The starting design was an 81-residue minibinder against bacteriophage lambda head decoration protein D from Actinomycetes. It lay with its first two helices across a patch of the target made mostly of loops.

Target sequence: MEGIAQTRTEYGSGNRRWLGDLHGLNSTEGGTLNGALFPAGTFPDGLVRSGTDLGRVTASGLLGPYDNAATDGRQTCVGHLVSDQVVTATSRNDAALLNHGAVVRTYLPTGSGHDAAAEADLPGIRYRNA

Starting binder sequence: SSDEFAKMLNELQGAAQAINPEVGDFTIDFALEYLRERGAIGNYGSISEREFLEEVKRRLLEKFPQYREELERLFRERFGL

Co-folded model of the target and the binder:
């Protein structure tokens, strides 16, 4: 525990402190981020942080930010982004998302969009506070 | 192009992550700070890619001397440095 906690407390904005265990990393799902879906106001510098809640646009199959108010499919959270990704308005980023395991919701990044509805969408994840 | 630069950044971060998660986390943060300081966010063509990679390499070796061998191999094999 102490060694893992020290590693996870090392400074770095891509820190995976939100991961409650490593179990889910053995079977993460792959997907493709559509960079156009990540507005600069919420994702400055094009940086989508590790832990960001993701939704899939039904028509394209591409991933964007989870948005409970969306009507294009992104209103259903499909997982948490595993690693930081830099996007542009035209980029397509192959990425892994976590949909099973444990998440410390306290450490999800600012701007993740996480809410109780997202947790209900992911019954394979056990959520807790730090 | 901006897409090609972003792809290079994501490849660099991913390779650094494979050495150690802390190295990967630091790499993307430093890279974006370097670009921000030079007004290059959204205008990556204004940046010398080689100078950028050399500075990232220098800073990573300074921060993570325990991963010197892995870092030197990464830059040599992936980026010709």
């Amino acid at each position: 525990m102490e060694g893992i906690a020290q590693t996870r407390t090392e400074y770095g904005s891509g820190n995976r402190r939100w991961l409650g265990d490593l179990h889910g990393l053995n079977s993460t799902e792959g997907g493709t981020l559509n960079g156009a879906l990540f507005p600069a106001g919420t994702f400055p510098d094009g940086l989508v942080r590790s832990g960001t809640d993701l939704g899939r646009v039904t028509a394209s199959g591409l991933l964007g930010p989870y948005d409970n108010a969306a009507t294009d499919g992104r209103q259903t959270c499909v997982g948490h982004l595993v690693s930081d990704q830099v996007v542009t308005a035209t980029s397509r980023n192959d990425a892994a998302l976590l949909n099973h395991g444990a998440v410390v919701r306290t450490y999800l990044p600012t701007g993740s969009g996480h809410d109780a509805a997202a947790e209900a969408d992911l019954p394979g994840i056990r959520y807790r506070n730090a | 192009s901006s897409d090609e630069f972003a792809k290079m950044l994501n490849e660099l971060q991913g390779a650094a992550q494979a050495i150690n998660p802390e190295v990967g986390d630091f790499t993307i943060d430093f890279a974006l700070e370097y670009l921000r300081e030079r007004g290059a966010i959204g205008n990556y063509g204004s940046i010398s890619e080689r100078e950028f990679l050399e500075e990232v390499k220098r800073r990573l070796l300074e921060k993570f001397p325990q991963y010197r061998e892995e870092l030197e191999r990464l830059f040599r094999e992936r980026f010709g440095l």

On binder helix 1, D3 hydrogen-bonded to target T88 and T90, and N10 to the backbone of target V86. Along helix 2, D25 rested on target G12 and G14, I28 on target D84 and V86, and L32 on target L47. Binder D29 and R36 formed salt bridges with target R49 and D45, respectively, and binder I41 reached that same D45 from a loop.

All structures and binding effects here are predictions, not measurements, and may be mistaken. Each candidate was made from, and compared with, the best design so far, called the template.

## Candidate 1: N10Y

Binder N10, in helix 1, lay against target V86 and hydrogen-bonded to its backbone. On this prediction, N10Y would make binding much weaker. The candidate could not be placed reliably on the target. A small amide suits a close approach to a backbone, and tyrosine was probably too bulky to take its place.

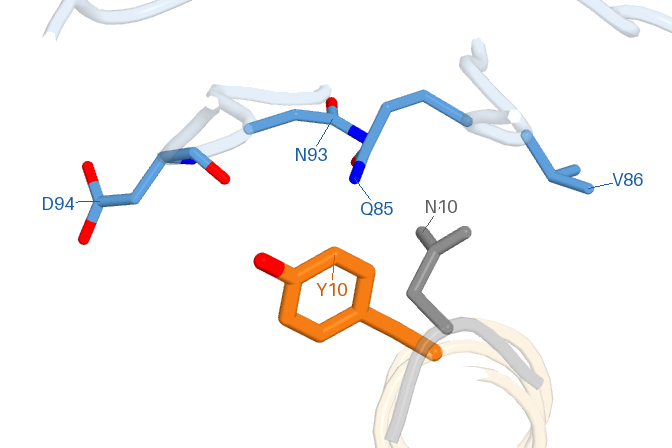
N10Y overlaid on the template's pose near target Q85, V86, N93 and D94, with the old side chain gray, the new one orange and target residues blue. Throughout, dashed lines are the polar contacts of just the one model drawn; the text follows the consensus of the predictions, so the two can differ.

## Candidate 2: L9I

Binder L9, also in helix 1, only grazed target V86. With L9I, the binder was predicted to bind more strongly, and this became the template. Isoleucine made equally slight contact, but the binder shifted on the target. Branching closer to the backbone may have changed how the helix settled, though the contacts alone did not explain the gain.

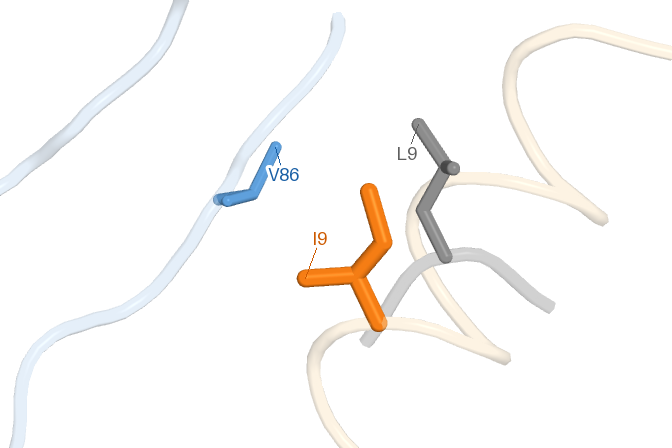
L9I beside target V86.

## Candidate 3: P21D

Binder P21, at the start of helix 2, had no lasting contact with the target. In silico, the P21D variant's affinity improved greatly over the template, and the edit was kept.

The aspartate hydrogen-bonded to the side chain and backbone of target S13 and formed a salt bridge with target R16. Binder Q17 gained contacts with target R16 and S83, while binder D25 and F26 lost their packing against target G12 and Y11, respectively. A carboxylate offers the charge and hydrogen-bond acceptors that a proline side chain lacks, so it likely anchored this end of the helix.

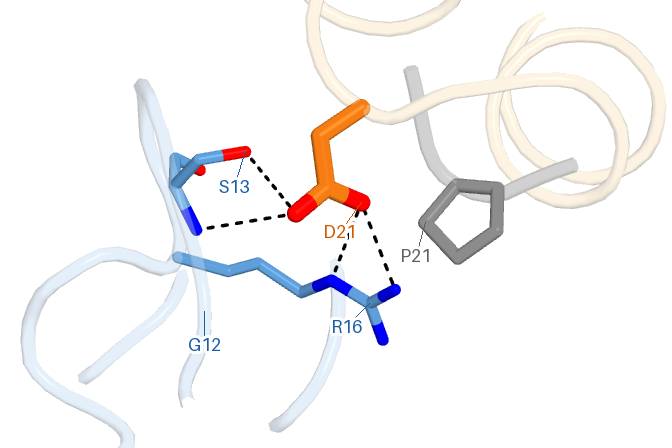
P21D with target G12, S13 and R16.

## Candidate 4: Q17Y

Binder Q17, late in helix 1, now leaned on target R16 and hydrogen-bonded to target S83. As modelled, Q17Y would weaken binding sharply. No dependable bound arrangement emerged. A rigid ring presumably could not fit where the flexible glutamine had, or present its hydroxyl where the amide had bonded.

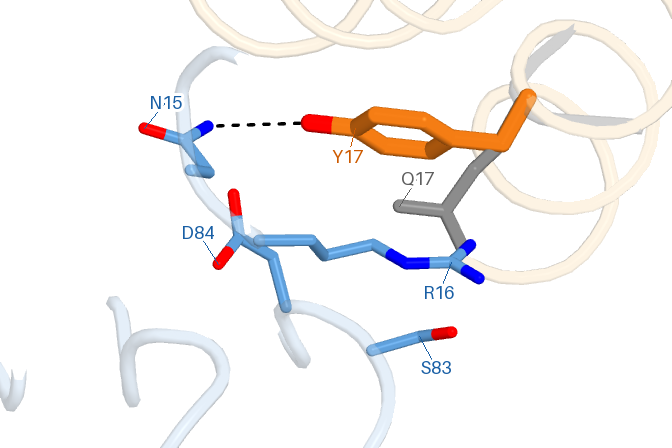
Q17Y among target N15, R16, S83 and D84.

## Candidate 5: A6V+I41L

Binder A6, in helix 1, brushed target V86 and T88, and the binder's loop residue I41 rested on target D45. Edited by A6V+I41L, the binder was expected to bind about as strongly, so the template stayed. Valine packed more fully against V86 and T88, and leucine kept the D45 contact, but binder D3 lost touch with target S91. Small gains and losses may have cancelled.

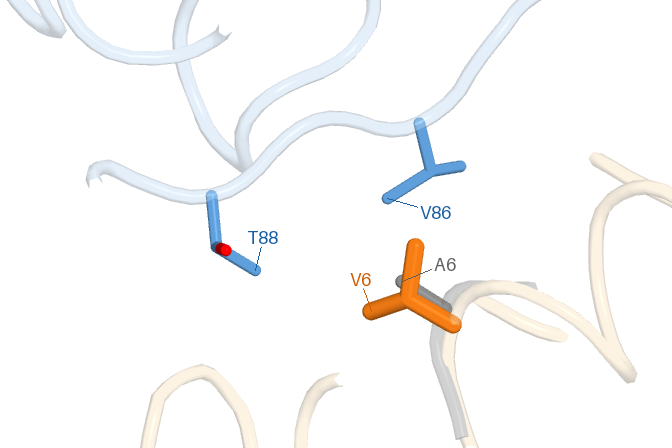
A6V next to target V86 and T88.

## Candidate 6: I9V+D25T

Binder I9 made only glancing contact with target V86. Binder D25, in helix 2, lay against target N15 and hydrogen-bonded to its side chain and backbone, close to the like charge of target D84. In silico, the I9V+D25T variant's affinity was on par with the template, and neither edit was kept.

Valine still grazed V86, and threonine kept the packing and backbone bond at N15 but not the side-chain bond. Binder D21 gained packing against target S13 and R16, while binder I28 lost it against D84. Relief of charge repulsion may have offset the lost contacts.

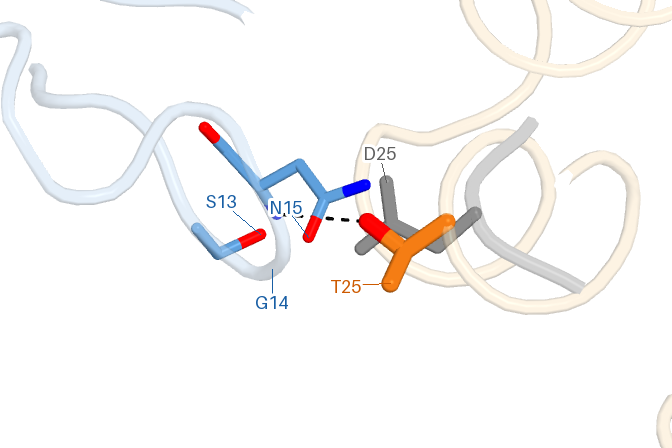
D25T alongside target S13, G14 and N15.

## Candidate 7: R36K+Y44N

Binder R36, in helix 2, formed a salt bridge with target D45, and binder Y44, in a loop, skimmed target D45, V86 and T88. On this prediction, R36K+Y44N would make binding stronger, and both edits entered the template.

Lysine kept the salt bridge and also packed against D45, while asparagine made no lasting contact. Binder A6 settled onto V86, though binder D3 lost packing with target T90 and S91, as did binder I41 with D45. A better-fitting cation or the removal of a bulky ring could have helped, and the two effects were not separated.

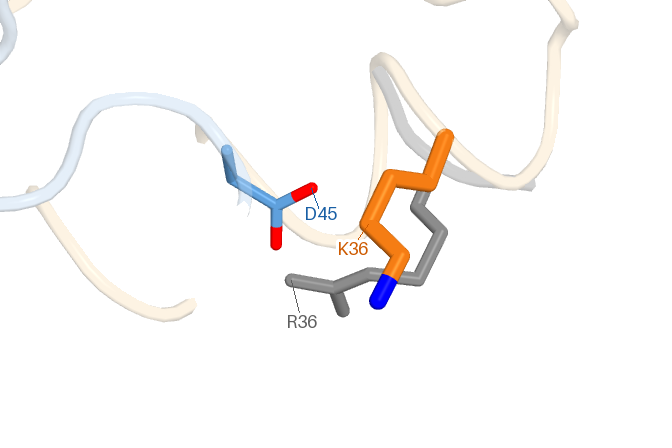
R36K beside target D45.

## Candidate 8: D3E+I28N

Binder D3, early in helix 1, hydrogen-bonded to target T88 and T90, and binder I28, midway along helix 2, nestled against target L47, D84 and V86. With D3E+I28N, the binder was predicted to bind far less strongly. Its position on the target became uncertain. A polar amide against leucine and valine was a plausible cause, but the longer glutamate might also have disturbed the bonds to the threonines.

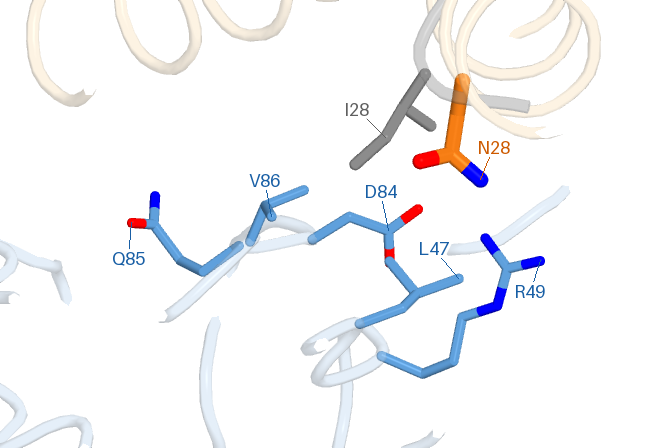
I28N overlaid on the template's pose near target L47, R49, D84, Q85 and V86.

## Candidate 9: L32M

Binder L32, in helix 2, sat against target L47 and V86. In silico, the L32M variant's affinity declined relative to the template. Methionine retained V86 but exchanged L47 for target D45. Trading a hydrophobic partner for a charged one likely made the unbranched side chain a poorer fit.

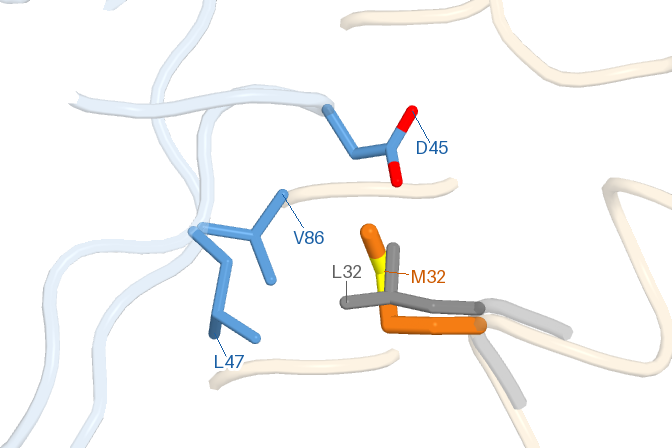
L32M with target D45, L47 and V86.

## Candidate 10: D29Y

Binder D29, in helix 2, formed a salt bridge with target R49. As computed, D29Y would make binding much weaker. Tyrosine found no stable partner on the target, and new packing between binder D21 and target S13 did not compensate. The lost charge pair was the likeliest explanation.

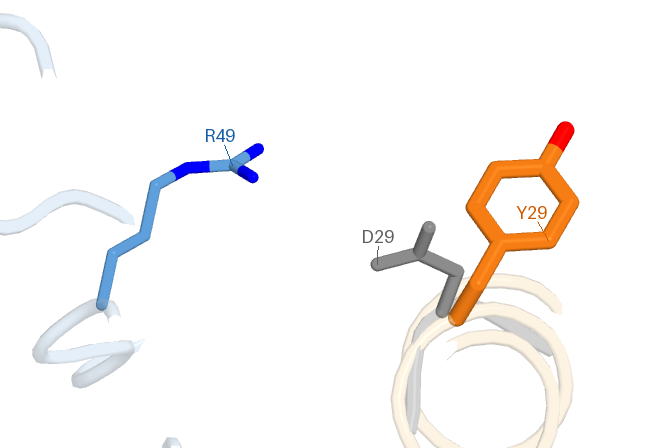
D29Y near target R49.

## Candidate 11: I28W

Binder I28 lay against target L47, D84 and V86. Edited by I28W, the binder was expected to hold the target far less tightly. No reliable placement was found. Tryptophan is largely hydrophobic too, so its size and shape were the probable problem, leaving helix 2 unable to sit close.

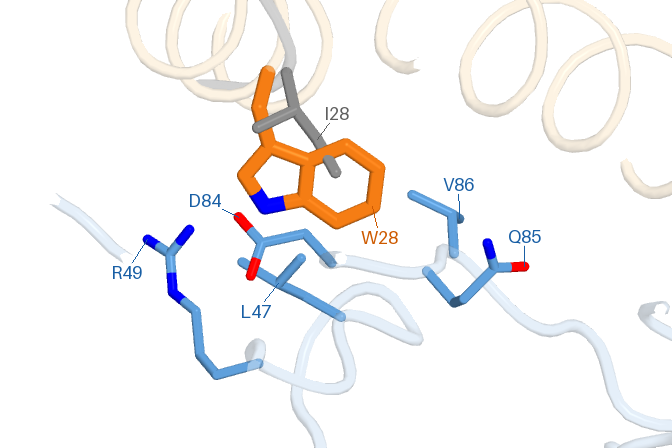
I28W overlaid on the template's pose among target L47, R49, D84, Q85 and V86.

## Candidate 12: I28L

The same binder isoleucine, touching target L47, D84 and V86, was changed to its isomer leucine. In silico, the I28L variant's affinity fell below the template's. Leucine kept L47 and D84 but lost V86, and binder L32 lost its own contact with L47. With size unchanged, the position of the branch appeared to matter to the whole hydrophobic cluster.

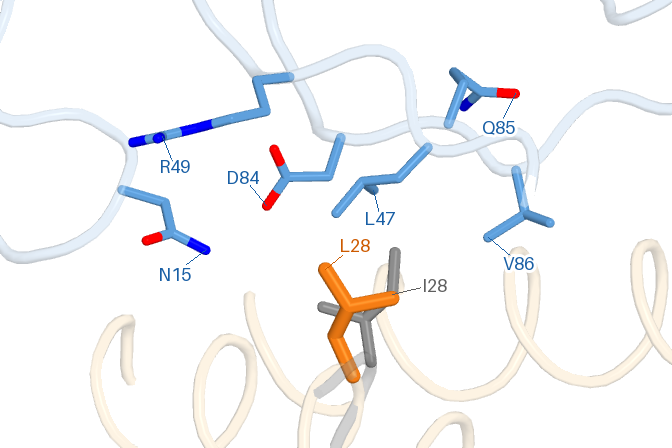
I28L with target N15, L47, R49, D84, Q85 and V86.

## Candidate 13: S2L

Binder S2, at the tip of helix 1, scarcely reached target T88. On this prediction, S2L would leave binding about the same, and it was not kept. Leucine did pack against T88, but a contact at the edge of the interface perhaps buried too little surface to matter.

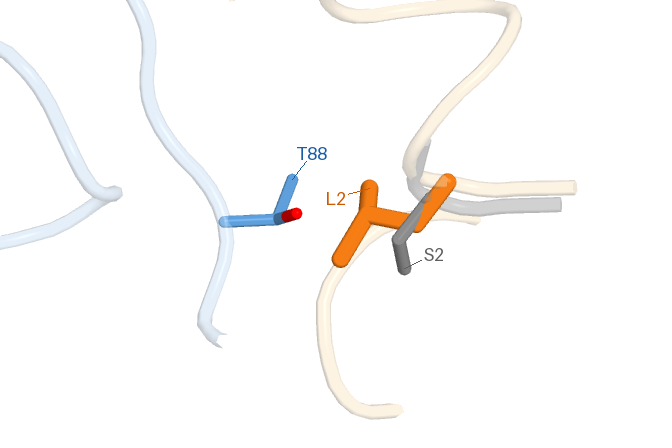
S2L beside target T88.

## Candidate 14: Q13Y

Binder Q13, in helix 1, lightly touched target S83 and D84. With Q13Y, the binder was predicted to bind much less strongly. The model gave no trustworthy complex, and the glutamine's sparse contacts did not explain so large a loss. There may simply have been no room for a ring.

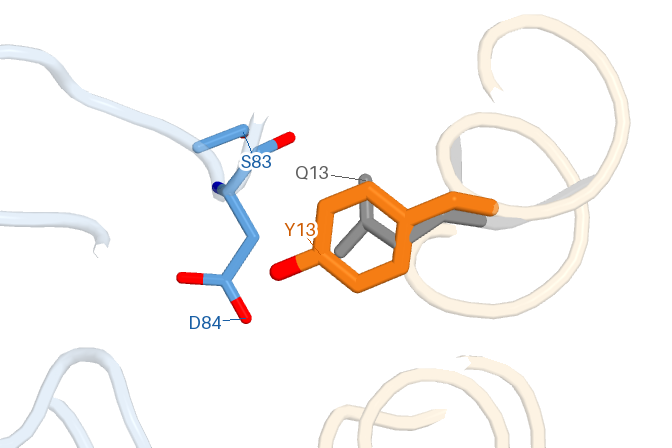
Q13Y overlaid on the template's pose near target S83 and D84.

## Candidate 15: D21F

Binder D21 linked the start of helix 2 to target S13 by hydrogen bonding and to target R16 by a salt bridge. In silico, the D21F variant's affinity dropped steeply relative to the template. Where it would sit was unclear. Phenylalanine can supply neither interaction, which supported the idea that the earlier gain here came from the carboxylate and not merely from removing proline.

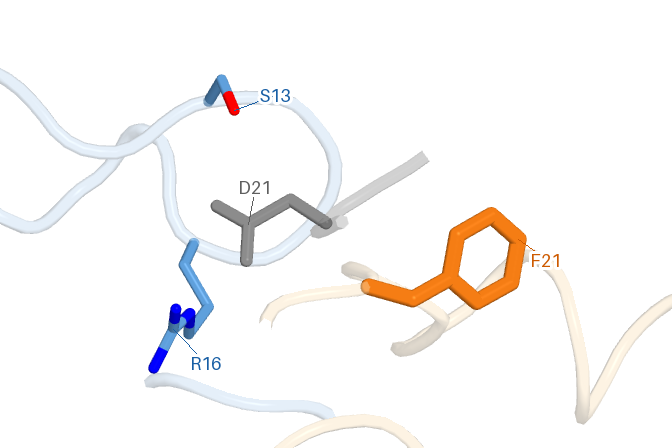
D21F overlaid on the template's pose beside target S13 and R16.

## Candidate 16: A6E+D25Q

Binder A6 rested on target V86, and binder D25 hydrogen-bonded to target N15 near target D84. As modelled, A6E+D25Q would make binding far weaker. The candidate had no well-defined position on the target. Glutamate may have pressed a charge against the valine, or glutamine may have been too long for the bonds to N15; either edit could have been responsible.

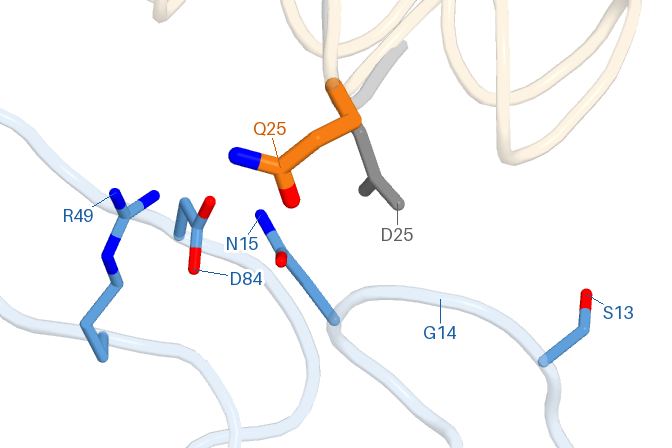
D25Q overlaid on the template's pose with target S13, G14, N15, R49 and D84.

## Candidate 17: D3N+D25N

Binder D3 hydrogen-bonded to target T88 and T90, and binder D25 to target N15. Edited by D3N+D25N, the binder was expected to bind far more weakly. No convincing complex was obtained.

Each edit preserved size but removed a charge and swapped an acceptor for a donor, which may have spoiled the hydrogen bonding. Neutral threonine had been tolerated at position 25, casting some suspicion on D3N, but neither edit was tested alone.

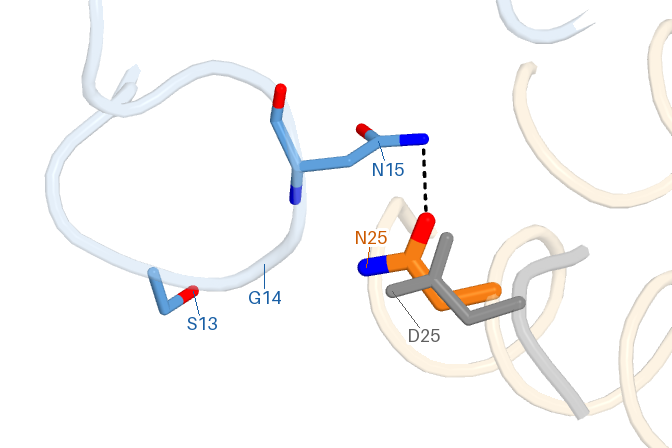
D25N next to target S13, G14 and N15.

## Candidate 18: I9V+N10S

In helix 1, binder I9 by now packed against target V86, while binder N10 lay on target Q85 and V86 and bonded to the latter's backbone. In silico, the I9V+N10S variant's affinity declined greatly relative to the template.

Valine still touched V86, and serine kept the backbone bond but lost the packing. The binder shifted, losing hydrogen bonds from its D21 to target S13 and from its D25 to the backbone of target N15. Shortening these side chains may have unseated helix 2 as well. I9V had been tolerated in another pair, which suggested, without proving, a larger role for N10S.

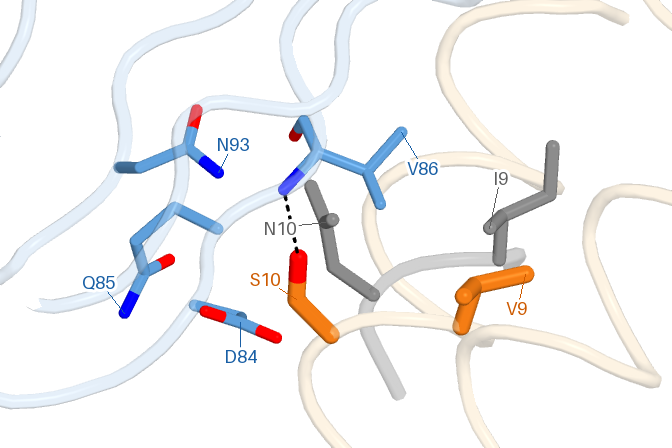
N10S and I9V with target D84, Q85, V86 and N93.

## The final design and the target's preferences

The best design was candidate 7, carrying L9I+P21D+R36K+Y44N. It had a confidently modelled interface and was predicted to bind far more strongly than the starting design.

Final binder sequence: SSDEFAKMINELQGAAQAINDEVGDFTIDFALEYLKERGAIGNNGSISEREFLEEVKRRLLEKFPQYREELERLFRERFGL

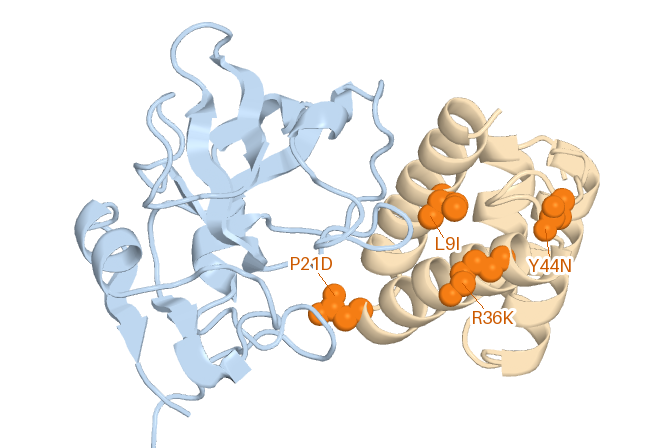
The final complex, with the target pale blue, the binder pale orange and side chains that differ from the start shown as orange spheres.

The predictions favored a closely fitted hydrophobic center over target L47 and V86. On the binder, this meant isoleucine at 28 and leucine at 32, supported by isoleucine at 9 and a small nonpolar residue at 6. Even the conservative I28L and L32M lowered predicted affinity.

Around that center, they favored complementary charges: aspartate at binder 21 for target S13 and R16, aspartate at 29 for target R49, and a cation at 36 for target D45, with lysine preferred when paired with Y44N. The best design also retained hydrogen bonds from binder D3 to target T88 and T90, N10 to the backbone of target V86, Q17 to target S83, and D25 to target N15.

The predictions argued against aromatic rings at binder positions 10, 13, 17, 21, 28 and 29, and showed no net benefit from the extra packing tried at 2 and 6. Overall, they favored compact aliphatic side chains in the middle, surrounded by polar ones matched to the target's loops in reach and charge.